Designing a minibinder for microsporidian NEP1

The target is ribosomal RNA small subunit methyltransferase NEP1 from Microsporidia.

Target sequence: MDQIVFVICQASLTQNTCKHSKGPRSKRCFNCLFKPNSVSRDKKKSNYKSERTDITHQCLLTLLDSPLNKAGKLKVFIHTTQNALIEVNPATRIPRTLSRFNGLMSQLLSKLKIRAVTGEVLLKVIKNPVTNYLTPNAVRVELCQVGSKINKDELIKKMDRGYVFFVNAIPSGEDGTCEYAEIKMKVSDYGLSAALCCGKVCNIFEEILNIF

Starting binder: SEAERELRRLVLEYRDEFMAEYKETGDVYRDLLAALNGLVQEALEKGIDDADEITKAMEAVHDEAFAKLDELEQ

Co-folded model of the target and the binder:
Amino acid sequence: MDQIVFVICQASLTQNTCKHSKGPRSKRCFNCLFKPNSVSRDKKKSNYKSERTDITHQCLLTLLDSPLNKAGKLKVFIHTTQNALIEVNPATRIPRTLSRFNGLMSQLLSKLKIRAVTGEVLLKVIKNPVTNYLTPNAVRVELCQVGSKINKDELIKKMDRGYVFFVNAIPSGEDGTCEYAEIKMKVSDYGLSAALCCGKVCNIFEEILNIF
Amino acid sequence: SEAERELRRLVLEYRDEFMAEYKETGDVYRDLLAALNGLVQEALEKGIDDADEITKAMEAVHDEAFAKLDELEQ
């Protein structure tokens, strides 16, 4: 029985505007570069993009707290809008508040690794592409509204190959692209949050694998 | 070391990449983040896996980029 992999795609983790002084001899803060952009949403221009770090945060909480993960059957990667690829250790405890999550991810992006007190690497920036870390035969699925209805009986037929689910961590109603997926599935006729979609997929595999 | 020499080369390359993109966008922080992520990915691709050394290179790109921006402000 192979693992179930989630790749959280198009994840917004940071975009900073450093508010420290400007000018030819002014210092600029390196660490502020990795903090989420919170300057203002009402200053948005036609091409300004919202920083929705909360979507990735909720996906990670849902996935890492799932029975599927606690049974050792889940692996998570994060691919950011700035092309950073992050490997998430299943043992990682994601901070419960968005503020602490943003701080943790800011530290990760500036230091490239986060270690537990025991020395174990919990979060690590790794080289692209994510397909280097996937079983070659795994079924690669994009979760999106235009996909076929996810079906437990069809999933069972290919369980020996394993599954990879690509989930776009973008606002509902926006369409992402995933060049690595070979098929598309939806988990509901309704537009759901990315995190709820993750939870529904986890529940299906928990039922298949008799994980309670 | 060879990794340190390669990282110094990458710093200059990604500083220049930042400046080229900045001329098109005017978005200092977005383009700088992109340059830093590019440096990290190229360093990893070349087999450099020392996070502390890569981080030092990231700080160097940041410093070089702002030095170039300061030159533009006269």

Every structure, and every gain, loss or tie described here, is computed rather than measured.

Variant 1. The starting binder, our first baseline, receives Asn37Phe in helix 2 and Ile54Leu in helix 3. Asn37 hydrogen-bonds to the backbone of target Gln82, and Ile54 lies against target Leu112. Predicted binding is much stronger, and this becomes the baseline. Leu54 keeps the Leu112 contact, while Phe37 trades the hydrogen bond for packing against target Phe34, Gln82, Ala84 and Leu109. An aromatic ring plausibly suits this largely nonpolar patch, though the two substitutions share the credit.

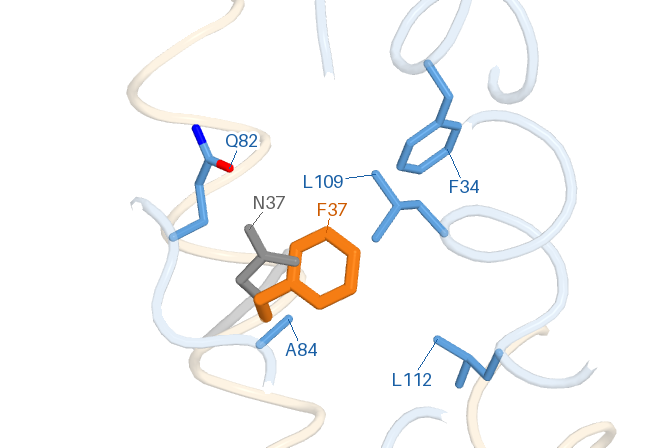
Asn37Phe (old side chain gray, new orange) beside target Phe34, Gln82, Ala84 and Leu109 (blue). Throughout, dashed lines are the polar contacts of just the one model drawn; the text goes by what most predictions agree on, which may be fewer bonds.

Variant 2. Tyr29His and Gln41Tyr both alter helix 2. Tyr29 hydrogen-bonds to target His20 and touches target Leu33; Gln41 bonds to the backbone and side chain of target Asn128. The pair is expected to reduce affinity sharply. No reliable pose emerges. Tyrosine may be unable to copy the amide's hydrogen bonds, but either change could be responsible.

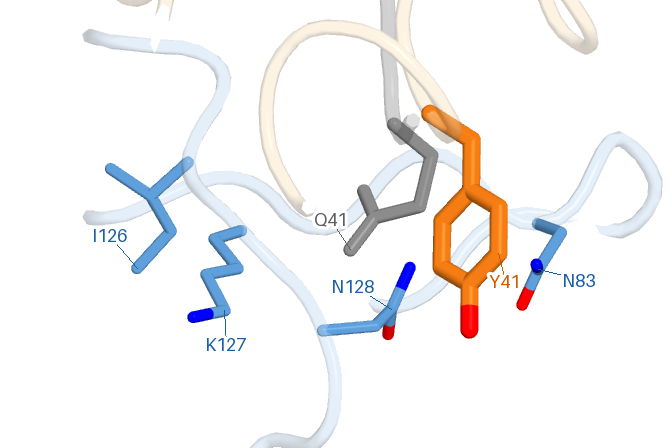
Gln41Tyr with target Ile126, Lys127 and Asn128.

Variant 3. Tyr29Gly removes the side chain that meets target His20, and Phe37Asn restores the original residue beside target Phe34 and Leu109. The variant ranks far lower. Gly29 only grazes the target, and Asn37 regains its Gln82 bond but contacts nothing else. Lost nonpolar packing is a likely cost, and glycine may also loosen the helix.

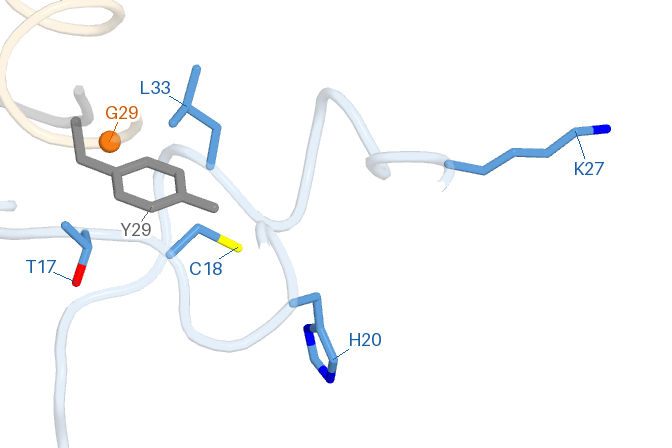
Tyr29Gly with target Thr17, His20 and Leu33.

Variant 4. Leu33Tyr accompanies Phe37Val. Binder Leu33 rests on target Thr14, Leu33, Phe34 and Gln82, sharing the last two with Phe37. Predicted affinity is much lower. Tyr33 loses target Leu33, Val37 reaches only Gln82 and Ala84, and binder residues 29, 41 and 58 each shed a contact. Valine seems too short for this patch, although tyrosine may contribute to the loss.

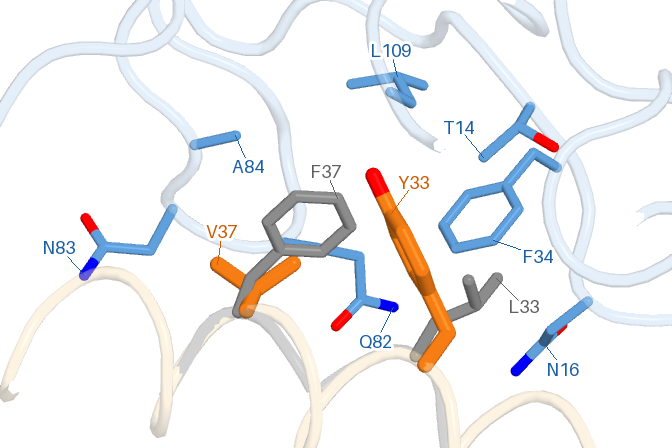
Leu33Tyr and Phe37Val with target Thr14, Phe34, Gln82 and Ala84.

Variant 5. Tyr29Phe deletes the hydroxyl from the residue bonded to target His20, while Leu44Ile reshapes a helix 2 side chain lying on target Ile126 and Lys127. Together they are expected to hurt greatly. The binder cannot be placed with confidence, so contacts do not explain why such conservative changes cost so much.

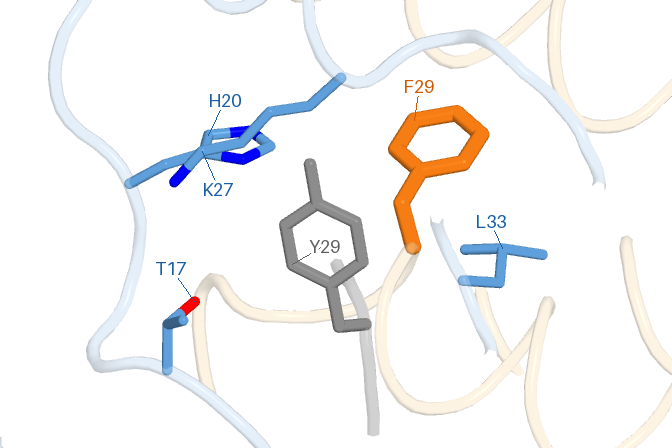
Tyr29Phe, laid onto the baseline's pose, with target His20 and Leu33.

Variant 6. Arg30Thr replaces a helix 2 residue that just brushes target Asn16. Predicted binding is weaker. Thr30 makes no lasting contact, although binder Phe66 and Glu73 both pick up target Arg25. The contacts leave the loss unexplained; threonine's poorer helix propensity is one possibility.

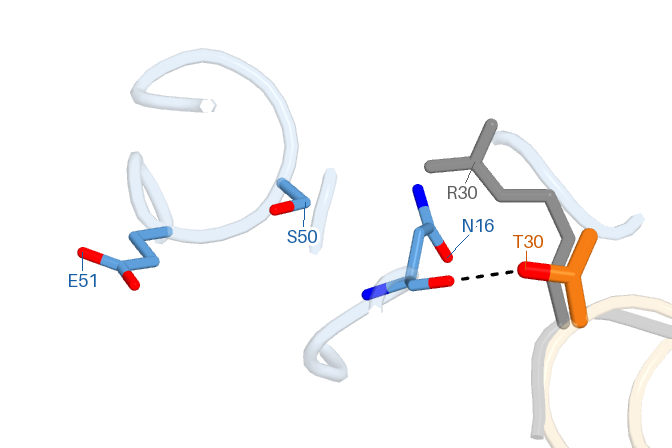
Arg30Thr with target Asn16, Ser50 and Glu51.

Variant 7. Arg30Met changes the same marginal contact, and Leu33Ala shortens the side chain resting on target Leu33 and Phe34. This combination ranks far lower. It has no dependable pose. Alanine could leave a gap in the nonpolar interface, but its effect cannot be separated from losing the arginine.

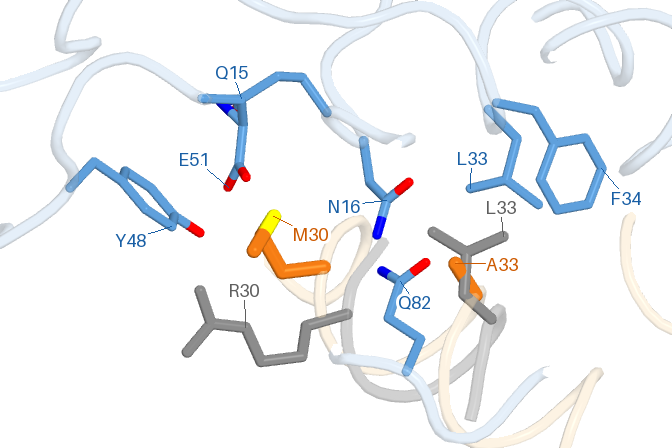
Leu33Ala and Arg30Met with target Asn16, Leu33, Phe34 and Gln82.

Variant 8. Arg30Lys keeps the positive charge near target Asn16, and Leu36Gln alters a helix 2 residue that skims target Phe30, Leu33 and Phe34. Predicted affinity falls steeply. The pose is uncertain. A polar amide may sit badly beside three hydrophobic residues, though lysine could also play a part.

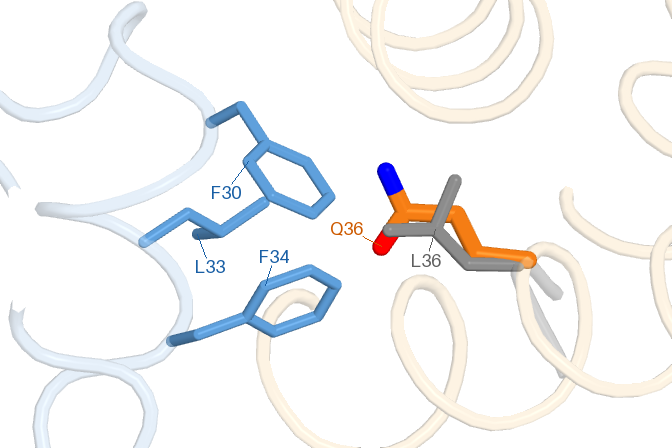
Leu36Gln with target Phe30, Leu33 and Phe34.

Variant 9. His62Gln and Asp70Gly lie in helix 3. His62 bonds to the backbone of target Arg28 and contacts target Arg28, Phe30 and Leu33; Asp70 forms a salt bridge with that arginine. The pair is expected to hurt substantially. No trustworthy pose results, perhaps because both holds on Arg28 are disturbed at once.

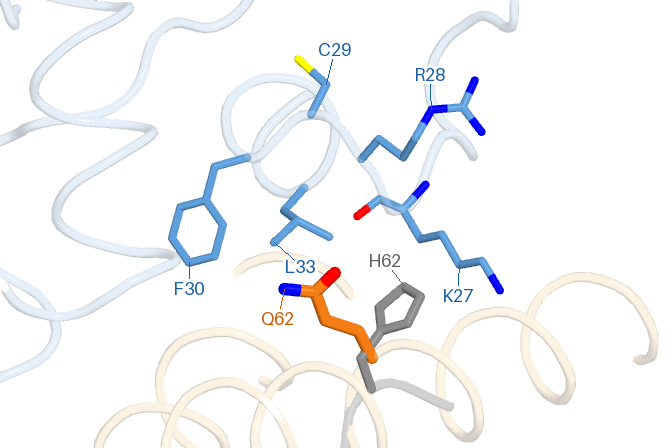
His62Gln with target Arg28, Phe30 and Leu33.

Variant 10. Leu33Ile moves the branch point of the side chain touching target Thr14, Leu33, Phe34 and Gln82. Predicted binding is essentially unchanged, and the baseline stays. Ile33 keeps all four partners, with small rearrangements elsewhere. The site apparently accepts either aliphatic shape at this size.

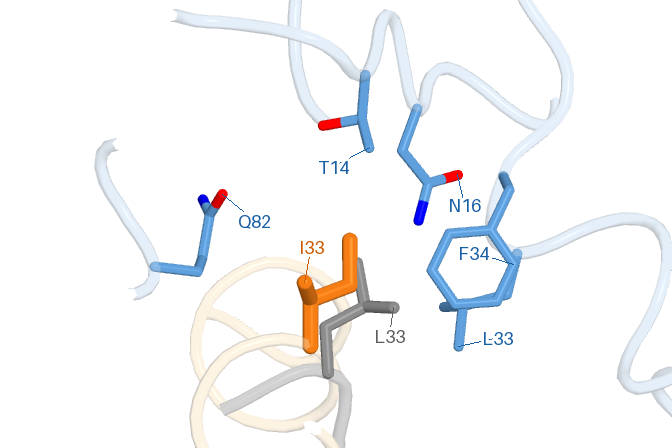
Leu33Ile with target Thr14, Leu33, Phe34 and Gln82.

Variant 11. Phe37Tyr adds a hydroxyl to the ring lying among target Phe34, Gln82, Ala84 and Leu109. It is expected to reduce affinity. Tyr37 gains a hydrogen bond to the Leu109 backbone, but the binder shifts, and Tyr37 no longer packs against Gln82, nor Tyr29 against target His20. Accommodating the hydroxyl probably costs more than the bond repays.

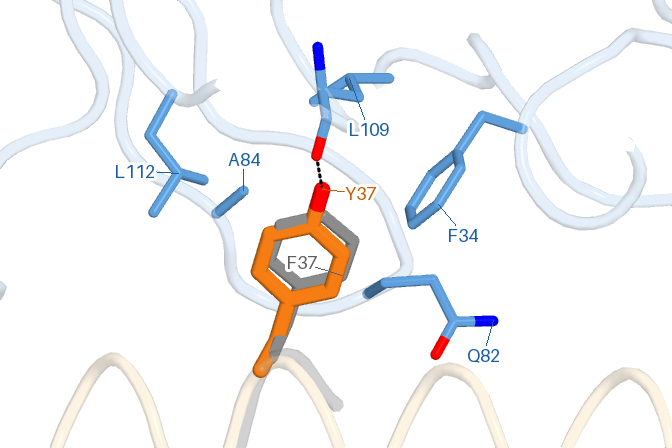
Phe37Tyr with target Phe34, Gln82, Ala84 and Leu109.

Variant 12. Gly26Glu changes a binder loop residue with no regular target contact, while Met58His changes a helix 3 residue nestled against target Phe30, Phe34 and Leu112. The result ranks far lower. Its placement is unreliable. Histidine may be too polar and rigid for this patch, or the loop may need glycine's flexibility.

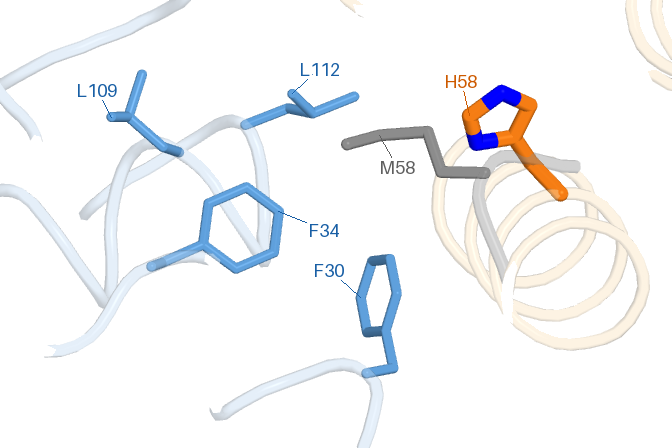
Met58His, laid onto the baseline's pose, with target Phe30, Phe34 and Leu112.

Variant 13. Leu33Tyr now appears alone, replacing the leucine against target Thr14, Leu33, Phe34 and Gln82. Predicted affinity is lower. Tyr33 keeps these partners and bonds to the backbone of target Leu33, but binder Tyr29 stops packing against target His20. The ring may be too bulky. Variant 4 loses more, which suggests that Phe37Val adds a penalty of its own.

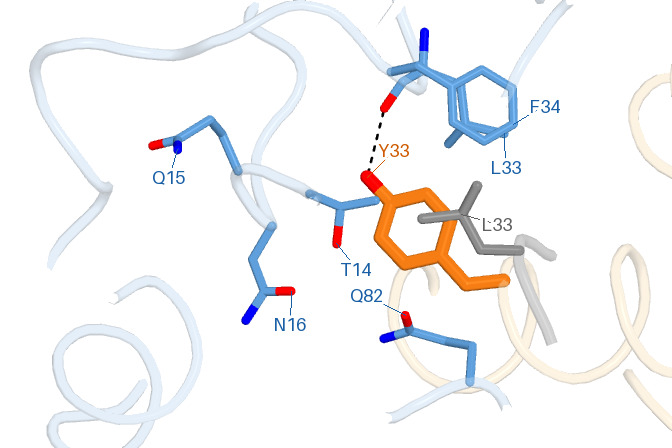
Leu33Tyr with target Thr14, Leu33, Phe34 and Gln82.

Variant 14. Tyr29Lys replaces the ring touching target His20 and Leu33, and Thr55Ser trims a helix 3 residue that lightly meets target Phe30, Ser110, Lys111 and Leu112. The pair is expected to enhance affinity, and both enter the baseline. Lys29 keeps target Leu33 and bonds to the backbone of target Lys35. Ser55 bonds to the backbone of target Ser110, and binder Met58 exchanges target Phe34 for Ser110. Either new bond may help, and the His20 interaction appears dispensable.

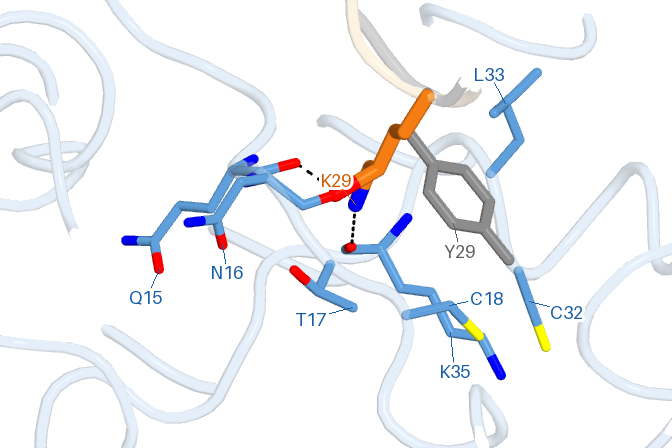
Tyr29Lys with target Thr17, Leu33 and Lys35.

Variant 15. Leu32Thr alters a helix 2 contact with target Leu33, and His62Glu replaces the ring against target Arg28 and Phe30. Predicted binding is far weaker. No convincing pose is found. Although glutamate could pair with arginine, the two substitutions remove a ring and a hydrophobic side chain, and either may be needed for packing.

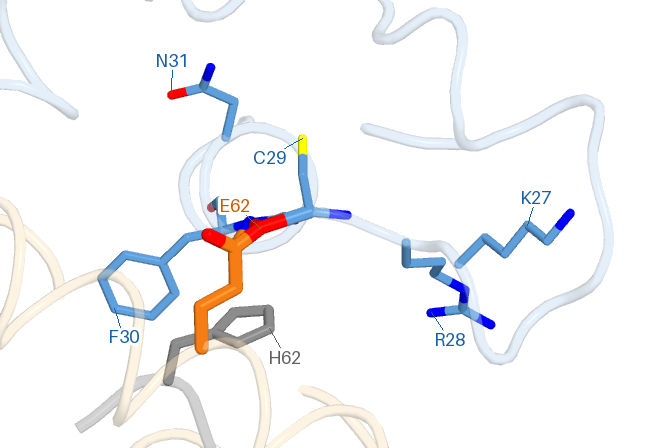
His62Glu with target Lys27, Arg28 and Phe30.

Variant 16. Gln41Met replaces the amide bonded to target Asn128 and the Ile126 backbone; Asp70Met replaces the acid paired with target Arg28. These substitutions are expected to reduce affinity greatly. The pose is again uncertain. Methionine can reproduce neither polar interaction, a plausible cause, though the share of each is unknown.

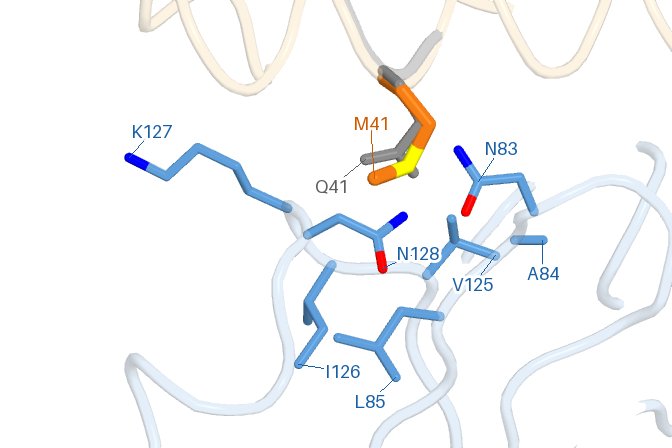
Gln41Met, laid onto the baseline's pose, with target Ile126, Lys127 and Asn128.

Variant 17. Lys29Thr shortens the residue that touches target Leu33 and bonds to the backbone of target Lys35. It ranks higher and becomes the baseline. Thr29 instead packs against Thr17 in a target loop, while binder Gln41 loses its bond to target Ile126. Contacts alone do not explain the gain; a compact, neutral residue may suit this lysine- and arginine-rich region better.

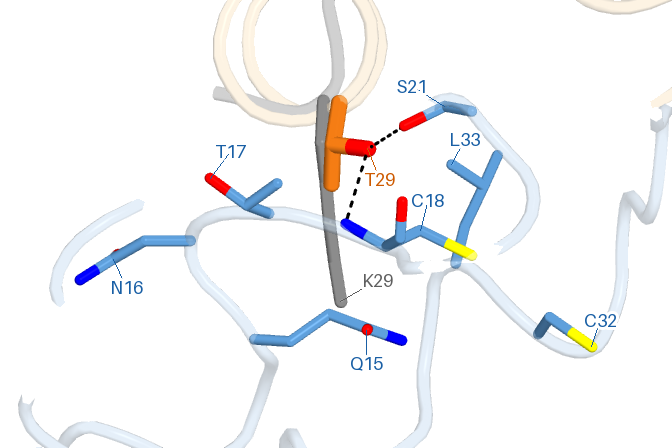
Lys29Thr with target Asn16, Thr17, Cys18 and Leu33.

Variant 18. Phe37Val shrinks the side chain on target Phe34, Ala84 and Leu109, and Glu73Gln neutralizes a helix 3 residue salt-bridged to target Arg25. Predicted affinity is much lower. Val37 touches only Gln82 and Ala84, Gln73 has no stable partner, and binder Asp70 loses its bridge to target Arg28. Binder Leu36 and Gln41 each gain a contact, but reduced packing and charge pairing probably outweigh these.

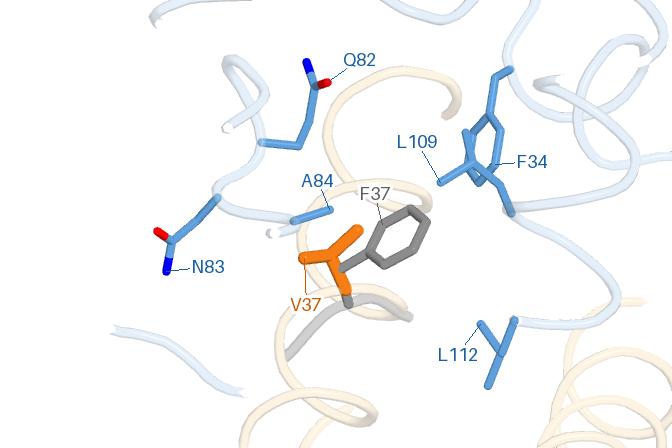
Phe37Val with target Phe34, Gln82, Ala84 and Leu109.

The best design is variant 17, which carries Tyr29Thr, Asn37Phe, Ile54Leu and Thr55Ser relative to the start. It ranks far higher than the starting binder, and its interface is modelled with confidence.

Final binder: SEAERELRRLVLEYRDEFMAEYKETGDVTRDLLAALFGLVQEALEKGIDDADELSKAMEAVHDEAFAKLDELEQ

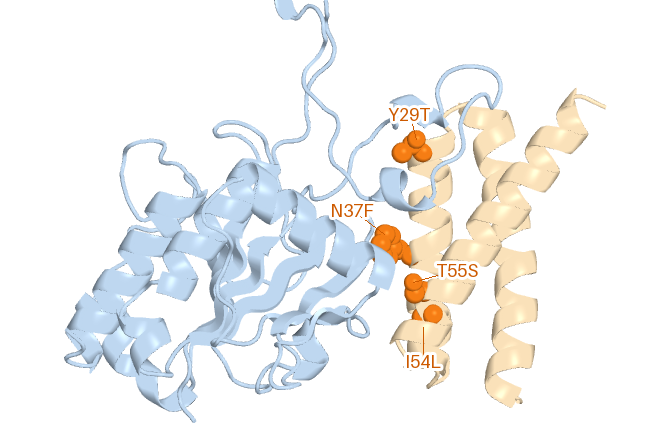
The final complex, with the target pale blue, the binder pale orange and the side chains that differ from the start as orange spheres.

The predictions favor a hydrophobic center facing target Phe30, Leu33, Phe34, Leu109 and Leu112. Binder position 37 does best with phenylalanine, and position 33 with leucine or isoleucine; tyrosine is disfavored at both despite its extra hydrogen bond. Leu32, Leu36, Val40, Leu54 and Met58 complete the binder's nonpolar face, with Leu44 reaching target Ile126 and Lys127.

Around this center, the models favor binder Gln41 bonding to target Asn128, Ser55 bonding to the target Ser110 backbone, His62 against target Arg28 and Phe30, and the acids Asp70 and Glu73 paired with target Arg28 and Arg25. Most of this evidence comes from double substitutions, so individual contributions remain uncertain. Threonine is preferred at binder position 29, and Arg30 is worth keeping despite its slight contact. The predictions argue against shrinking the central side chains, making them polar, or removing the acids that face the target's arginines.